The target is a DUF6455 domain-containing protein from Rhodobacterales.

Target sequence: MPIDFSVRPLGDPMHHFWLAQSMAKATGVDLVGAMQGGRIAQQDWADMITHCRGCAWAEGCAHWLDAQESGMADVPSDCVNAAVFTGLKT

Starting nanobody, numbered sequentially along its chain: EVQLVESGGGLVQPGGSLRLSCAASDYIFSDNLLGWYRQAPGKGREFVAAIDFVGPTLYADSVKGRFTISRDNSKNTVYLQMNSLRAEDTAVYYCAAFDREDYYDDYWGQGTQVTVSS

Backbone model:
């Protein structure tokens, strides 16, 4: 009997908060500036974190981040928030 | 060694307010994600709120609009202002810190009891 792959436990909110922030830092996204400039609201940030909590690549993401120099990377396509981060890069 | 010490818990009537504090006893604050979890009797640990060093926040849906997380980096302290308290907010509240340098290292306080009862 196949398992319903659309239903699985969400990851821990603080761990995924950490992953999303680290992704912004590693890829040069100025998250604070985007929020202060109104490009991303608190609810949009909360939605990104919730989306990240469903990511099947969380351990890979952590290892990838561990290898990065700050601000130099392109947003990896494996990141579930890749489109959002790419849109915020300026 | 990092220690997190919670304070400010107590007994309060429904509709009341409490302010929880969490002081870090060592240097952990400047690069860490800090937050609050809670655990009611017979239930699993539940996320409440988190705050980044530079200010972005996240709240559980159950507390949005009622709880406010803040931090004072000069005092190595994070706060949880709890307003409009309800019986279902009764729990032990834990401060948590996640180390920016190690995704798998987390630190927890001993907890402070919050009881909302008439």
């Amino acid at each position: 009997m196949p398992i319903d792959f659309s239903v699985r436990p969400l990851g821990d909110p603080m761990h995924h908060f950490w992953l999303a922030q680290s992704m912004a830092k590693a890829t040069g996204v100025d998250l604070v500036g985007a929020m202060q400039g109104g490009r991303i609201a608190q609810q949009d940030w909360a939605d990104m974190i919730t989306h990240c909590r469903g990511c099947a690549w969380a351990e890979g993401c952590a290892h990838w981040l561990d290898a990065q120099e700050s601000g130099m990377a392109d947003v990896p396509s494996d990141c579930v928030n890749a489109a959002v981060f790419t849109g915020l890069k300026t | 060694e990092v220690q997190l010490v919670e304070s400010g818990g107590g007994l309060v009537q429904p509709g009341g307010s409490l302010r929880l504090s969490c002081a870090a006893s060592d240097y952990i604050f400047s690069d860490n994600l800090l937050g609050w979890y809670r655990q009611a009797p017979g239930k699993g640990r539940e996320f409440v709120a988190a705050i980044d060093f530079v200010g972005p926040t996240l709240y559980a849906d159950s507390v949005k609009g009622r709880f406010t997380i803040s931090r004072d980096n000069s005092k190595n302290t994070v706060y949880l202002q709890m307003n409009s308290l309800r019986a279902e907010d009764t729990a032990v509240y834990y401060c948590a810190a996640f180390d920016r340098e190690d995704y798998y290292d987390d630190y927890w306080g001993q907890g402070t009891q919050v009881t909302v009862s008439s």

All structures and binding outcomes here are predictions, with no experiment behind them.

The first round is Asp52Asn/Phe98Tyr. The binder's Asp52, in CDR2, lies against target Phe17 and hydrogen-bonds to Gln21, while its Phe98, in CDR3, meets target Met14 and His15. For binding, the pair is predicted to be beneficial, and it becomes the template, the design that later mutations build on. Asn52 keeps the hydrogen bond, and Tyr98 adds one to target His15 and reaches Trp18. Removing a charge beside Phe17 and adding a polar aromatic are both plausible gains, but they cannot be separated.

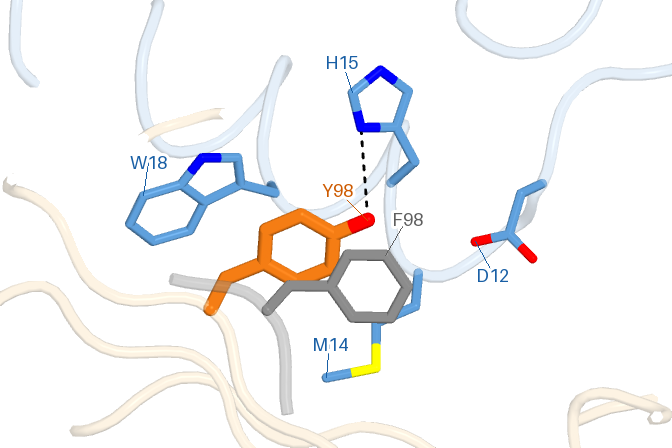
Phe98Tyr with the old side chain in gray, the new in orange, and target Asp12, Met14, His15 and Trp18 in blue. These views use one predicted model apiece and draw its polar contacts as dashes; the description keeps to bonds found in a majority of the models.

Next is Leu33Val/Tyr104Lys. Leu33, in CDR1, sits against target Met14, Phe17 and Trp18, and Tyr104, in CDR3, against His15 and Ala62. Swapped into the template, the changes impair modelled binding. Val33 keeps the same neighbours, but Lys104 finds no stable partner. A smaller side chain at 33 or the lost ring could be responsible.

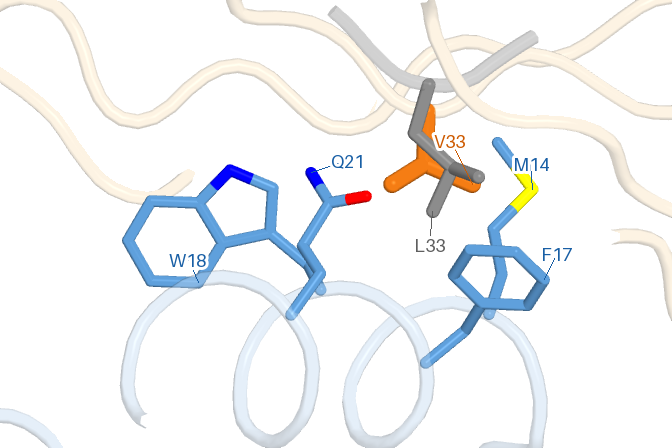
Leu33Val beside target Met14, Phe17, Trp18 and Gln21.

Leu33Ile alone follows, at the same Met14, Phe17 and Trp18 patch. Relative to the template, it weakens the predicted association. Ile33 keeps those contacts and adds target Gln21, while the binder's Tyr37 loses its packing against target Asp12. Beta branching may fit less comfortably in this background, though the contacts hardly settle it.

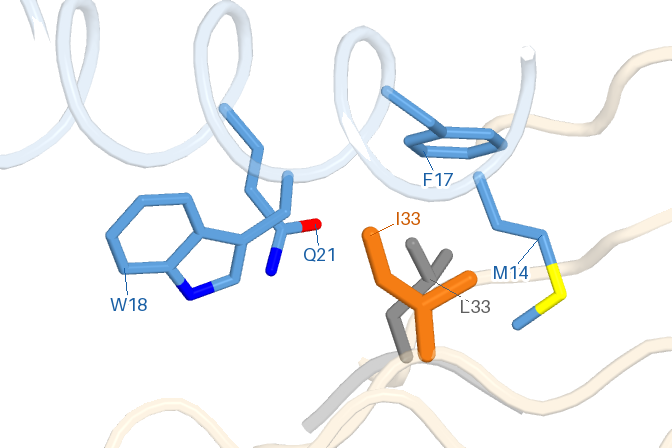
Leu33Ile with target Met14, Phe17, Trp18 and Gln21.

In Leu34Tyr/Tyr98Asp/Tyr103Glu, CDR1's Leu34 only grazes target Met14, Tyr98 engages Met14, His15 and Trp18, and CDR3's Tyr103 rests on Trp18 and Asp66. Here computed binding suffers. Tyr34 stays marginal, Asp98 loses the hydrogen bond and most of the packing, and Glu103 disengages. Carboxylates are probably poor substitutes for rings on this largely nonpolar surface.

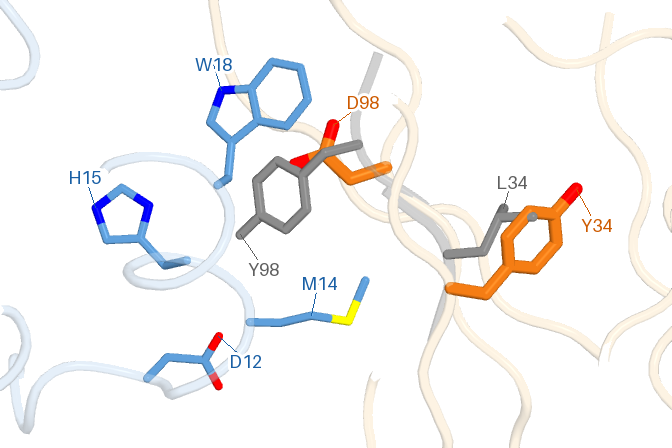
Tyr98Asp and Leu34Tyr near target Met14, His15 and Trp18.

Leu58Trp alters a CDR2 residue nestled among target Pro13, Phe17, Ala46 and Ile49. One would expect this variant to bind far more weakly than the template. No reliable bound arrangement emerges, so there are no new contacts to read; presumably the indole is too large for the space.

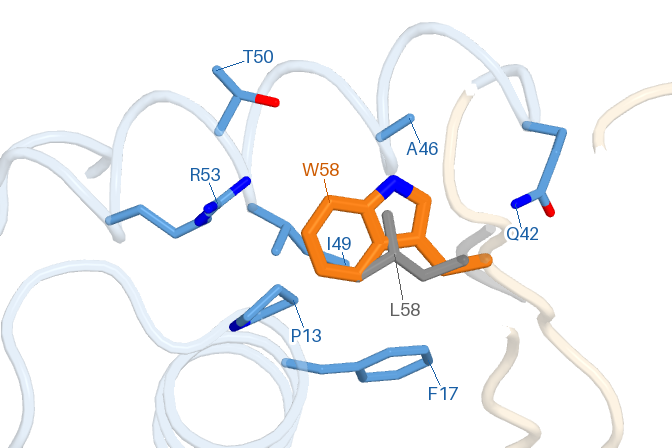
Leu58Trp among target Pro13, Phe17, Ala46 and Ile49.

Pro56Ile, also in CDR2, replaces a ring that touches target Met35 and Trp45. The predicted verdict is favorable, and the variant becomes the template. Ile56 retains both contacts and extends to target Phe17 and Leu31, apparently filling a hydrophobic hollow that proline only partly occupies.

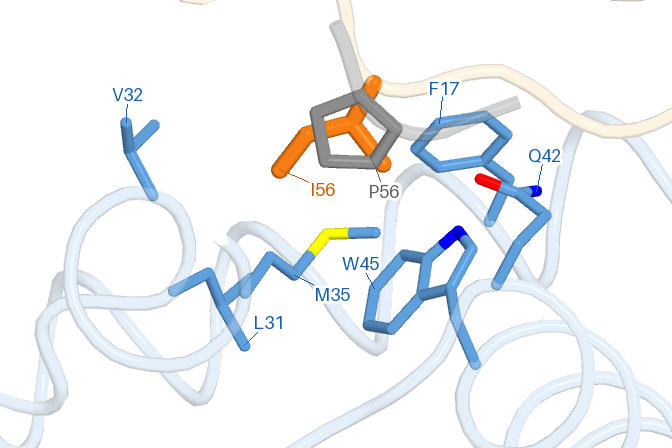
Pro56Ile among target Phe17, Leu31, Met35 and Trp45.

Then comes Leu58Pro/Asp99Glu. Leu58 now contacts target Phe17, Ala46 and Ile49, and CDR3's Asp99 just brushes Trp18. For binding, the pair is predicted to be strongly detrimental. Pro58 keeps only Phe17, and Glu99 makes no lasting contact. I suspect the proline, which gives up packing and may distort the backbone, but it is not tested alone.

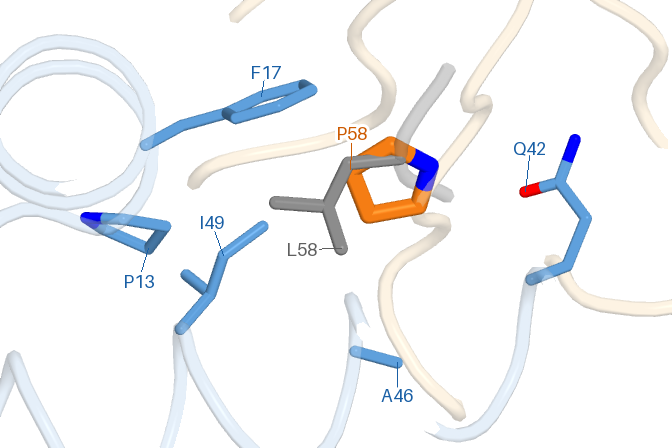
Leu58Pro near target Phe17, Ala46 and Ile49.

Ala50Ile/Ile56Val changes two CDR2 residues: Ala50 faces target Met14 and Phe17, and Ile56 occupies its hollow. Put into the template, they leave modelled binding about the same, and neither is kept. Ile50 adds target Pro13, and Val56 holds all of isoleucine's partners. Either both are tolerated or small effects cancel.

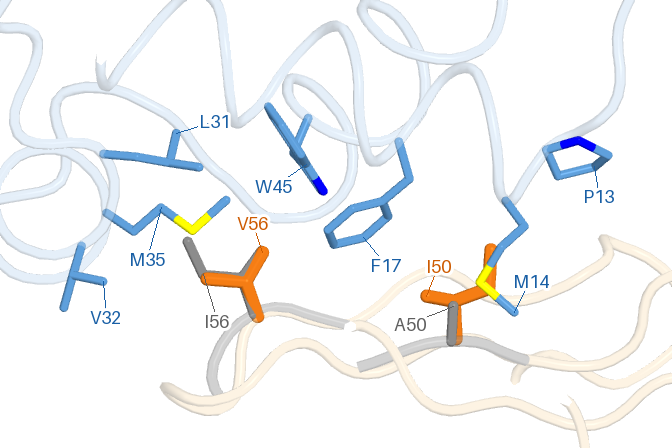
Ile56Val and Ala50Ile with target Pro13, Met14, Phe17, Leu31, Met35 and Trp45.

Ala50Ser/Tyr104Val revisits that alanine, along with a tyrosine that has no persistent contact in this template. The predicted association is essentially unaltered. Ser50 still meets target Met14 and Phe17, and Val104 stays clear, so position 50 seems fairly permissive.

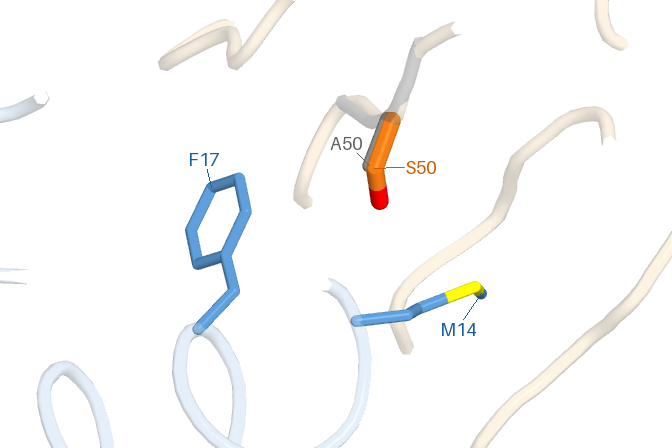
Ala50Ser beside target Met14 and Phe17.

Asp31Thr affects a CDR1 residue that forms a salt bridge with target Lys25 and a backbone hydrogen bond to Gln21. Computed binding is largely unaffected, and Asp31 stays. Thr31 loses both interactions, which suggests they are worth little, perhaps because water competes for them.

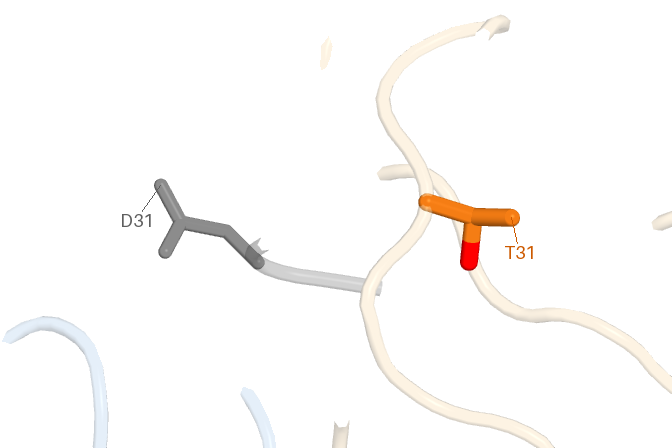
Asp31Thr, with the old binder overlaid on the new pose and no target residue near enough to draw.

In Ile56Thr/Ala96Gly/Tyr104Ser, Ile56 contacts target Phe17, Leu31, Met35 and Trp45, CDR3's Ala96 touches Met14, and Tyr104 is free. This variant should bind more weakly, by the prediction. Thr56 loses Leu31, Gly96 scarcely reaches Met14, and Ser104 remains free. A hydroxyl in the hollow and a missing methyl at 96 could each contribute.

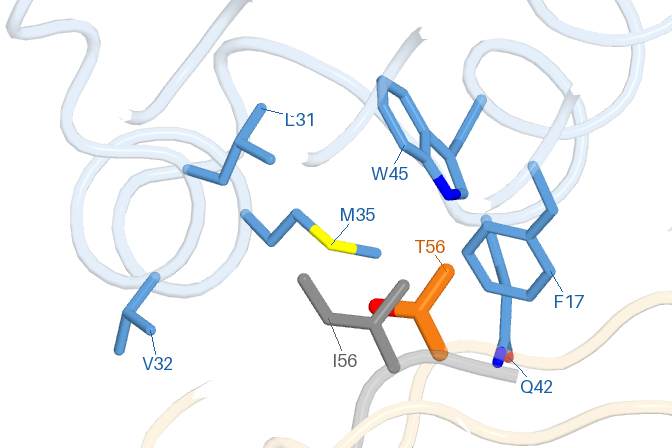
Ile56Thr among target Phe17, Leu31, Met35 and Trp45.

Gly35Asp puts a side chain at a CDR1 position that only skims target Met14. The modelled verdict is unfavorable. Asp35 now presses against the methionine, where burying a carboxylate is probably costly, and the hydrogen bonds the binder gains elsewhere evidently do not compensate.

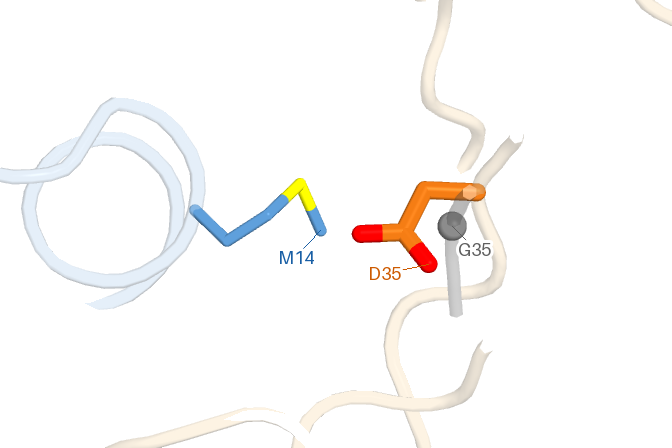
Gly35Asp next to target Met14.

Next is Leu33Ile/Asp99Gln/Asp106Phe. Leu33 lies on target Met14, Phe17 and Trp18, Asp99 brushes Trp18, and Asp106, in CDR3, has no regular partner. For binding, the set is predicted to be beneficial, and all three enter the template. Ile33 again adds target Gln21, Gln99 stays clear, and Phe106 settles against Asp12 and Met14. Since Leu33Ile alone was unfavorable, the gain probably comes from the new ring, the removal of negative charge, or both.

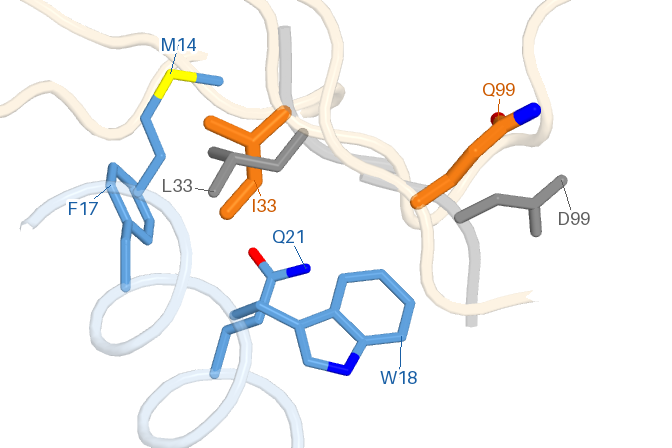
Leu33Ile and Asp99Gln near target Met14, Phe17, Trp18 and Gln21.

Tyr103Gly removes a ring that by now has no sustained target contact. Introduced into the template, it makes little difference to modelled binding and is not retained. Gly103 is equally detached, so this position appears dispensable here.

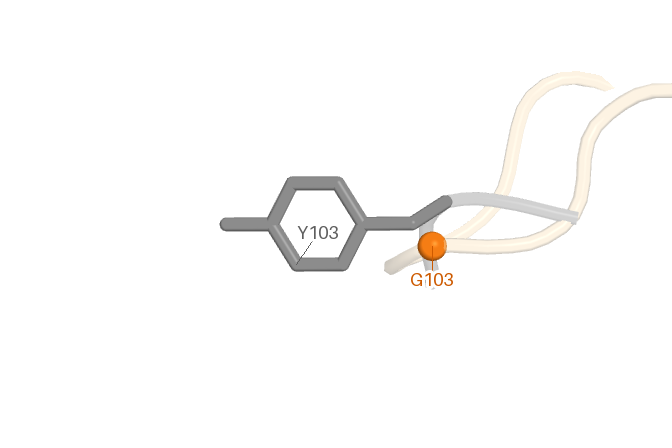
Tyr103Gly, with no target residue close enough to show.

In Asn32Ser/Glu101Arg/Asp105Ser, CDR1's Asn32 grazes target Gln21, and the two CDR3 acids make no stable contact. The predicted association stays about level, so the template stands. None of the replacements engages the target, which may be why even a charge reversal passes unnoticed.

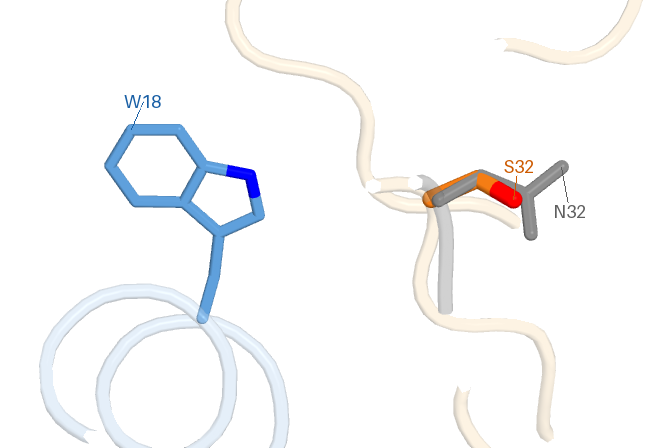
Asn32Ser near target Trp18.

Ile51Val trims a CDR2 residue in glancing contact with target Phe17. Computed binding is much the same, and isoleucine stays. Val51 is just as peripheral, so the lost carbon probably does little at the interface.

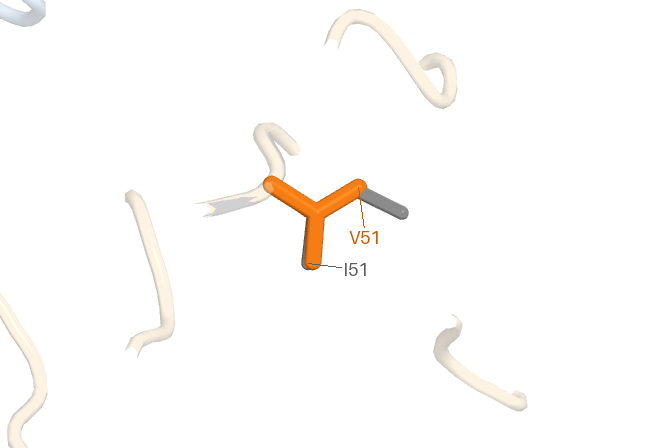
Ile51Val, with no target residue within drawing range.

In Gly35Ile/Thr57Ile, Gly35 skims target Met14, and CDR2's Thr57 makes a backbone hydrogen bond to Gln42. One would expect this variant to bind far more weakly. Ile57 loses that bond. Ile35 meets Met14, but the binder's Ile33 and Tyr37 lose hold of it, and Tyr37's hydrogen bond to target Asp12 goes too. Together with Gly35Asp, this suggests there is little room at 35, though Ile57 may share the blame.

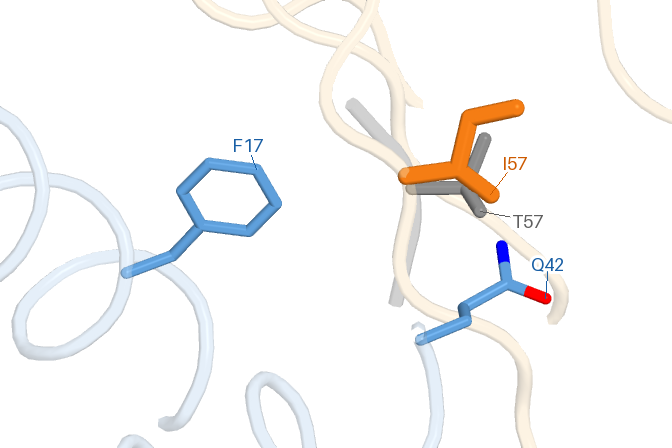
Thr57Ile beside target Phe17 and Gln42.

The best design overall carries Leu33Ile/Asp52Asn/Pro56Ile/Phe98Tyr/Asp99Gln/Asp106Phe. It is predicted to bind far better than the starting nanobody, with a confidently modelled interface.

Final sequence: EVQLVESGGGLVQPGGSLRLSCAASDYIFSDNILGWYRQAPGKGREFVAAINFVGITLYADSVKGRFTISRDNSKNTVYLQMNSLRAEDTAVYYCAAYQREDYYDFYWGQGTQVTVSS

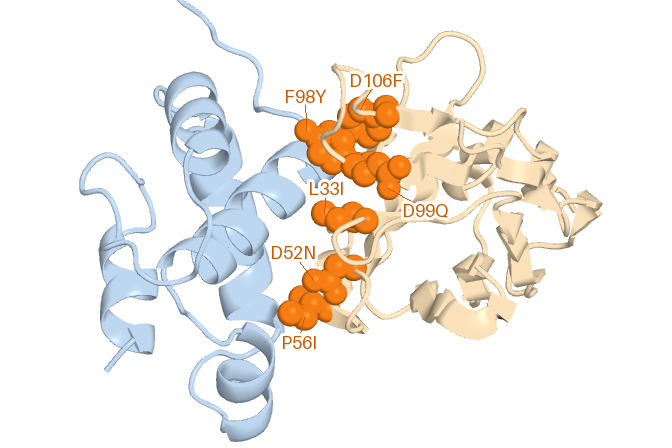
The final complex, with the target in pale blue, the binder in pale orange and the mutated side chains as orange spheres.

The predictions favor a binder that covers the target's helical patch of Met14, Phe17 and Trp18 with well-fitted nonpolar side chains. They favor a branched aliphatic residue at binder position 56, reaching target Leu31, Met35 and Trp45, and leucine at 58, against Phe17, Ala46 and Ile49. Position 33 suits leucine or, depending on context, isoleucine. Tyrosine at 98 and phenylalanine at 106 join the framework's Tyr37 and Phe47 around target Met14, although each was introduced alongside other mutations.

The modelled polar anchors are hydrogen bonds from binder Tyr37 to target Asp12, Asn52 to Gln21, the Thr57 backbone to Gln42, Lys64 to Gln43 and Tyr98 to His15, plus a salt bridge from Arg100 to Asp66. Binder positions 31, 32, 50, 51, 101, 103 and 105 seem to tolerate the changes tried. The predictions argue against tryptophan or proline at 58, replacing the glycine at 35, and acidic residues facing the hydrophobic patch, and probably against a polar side chain at 56.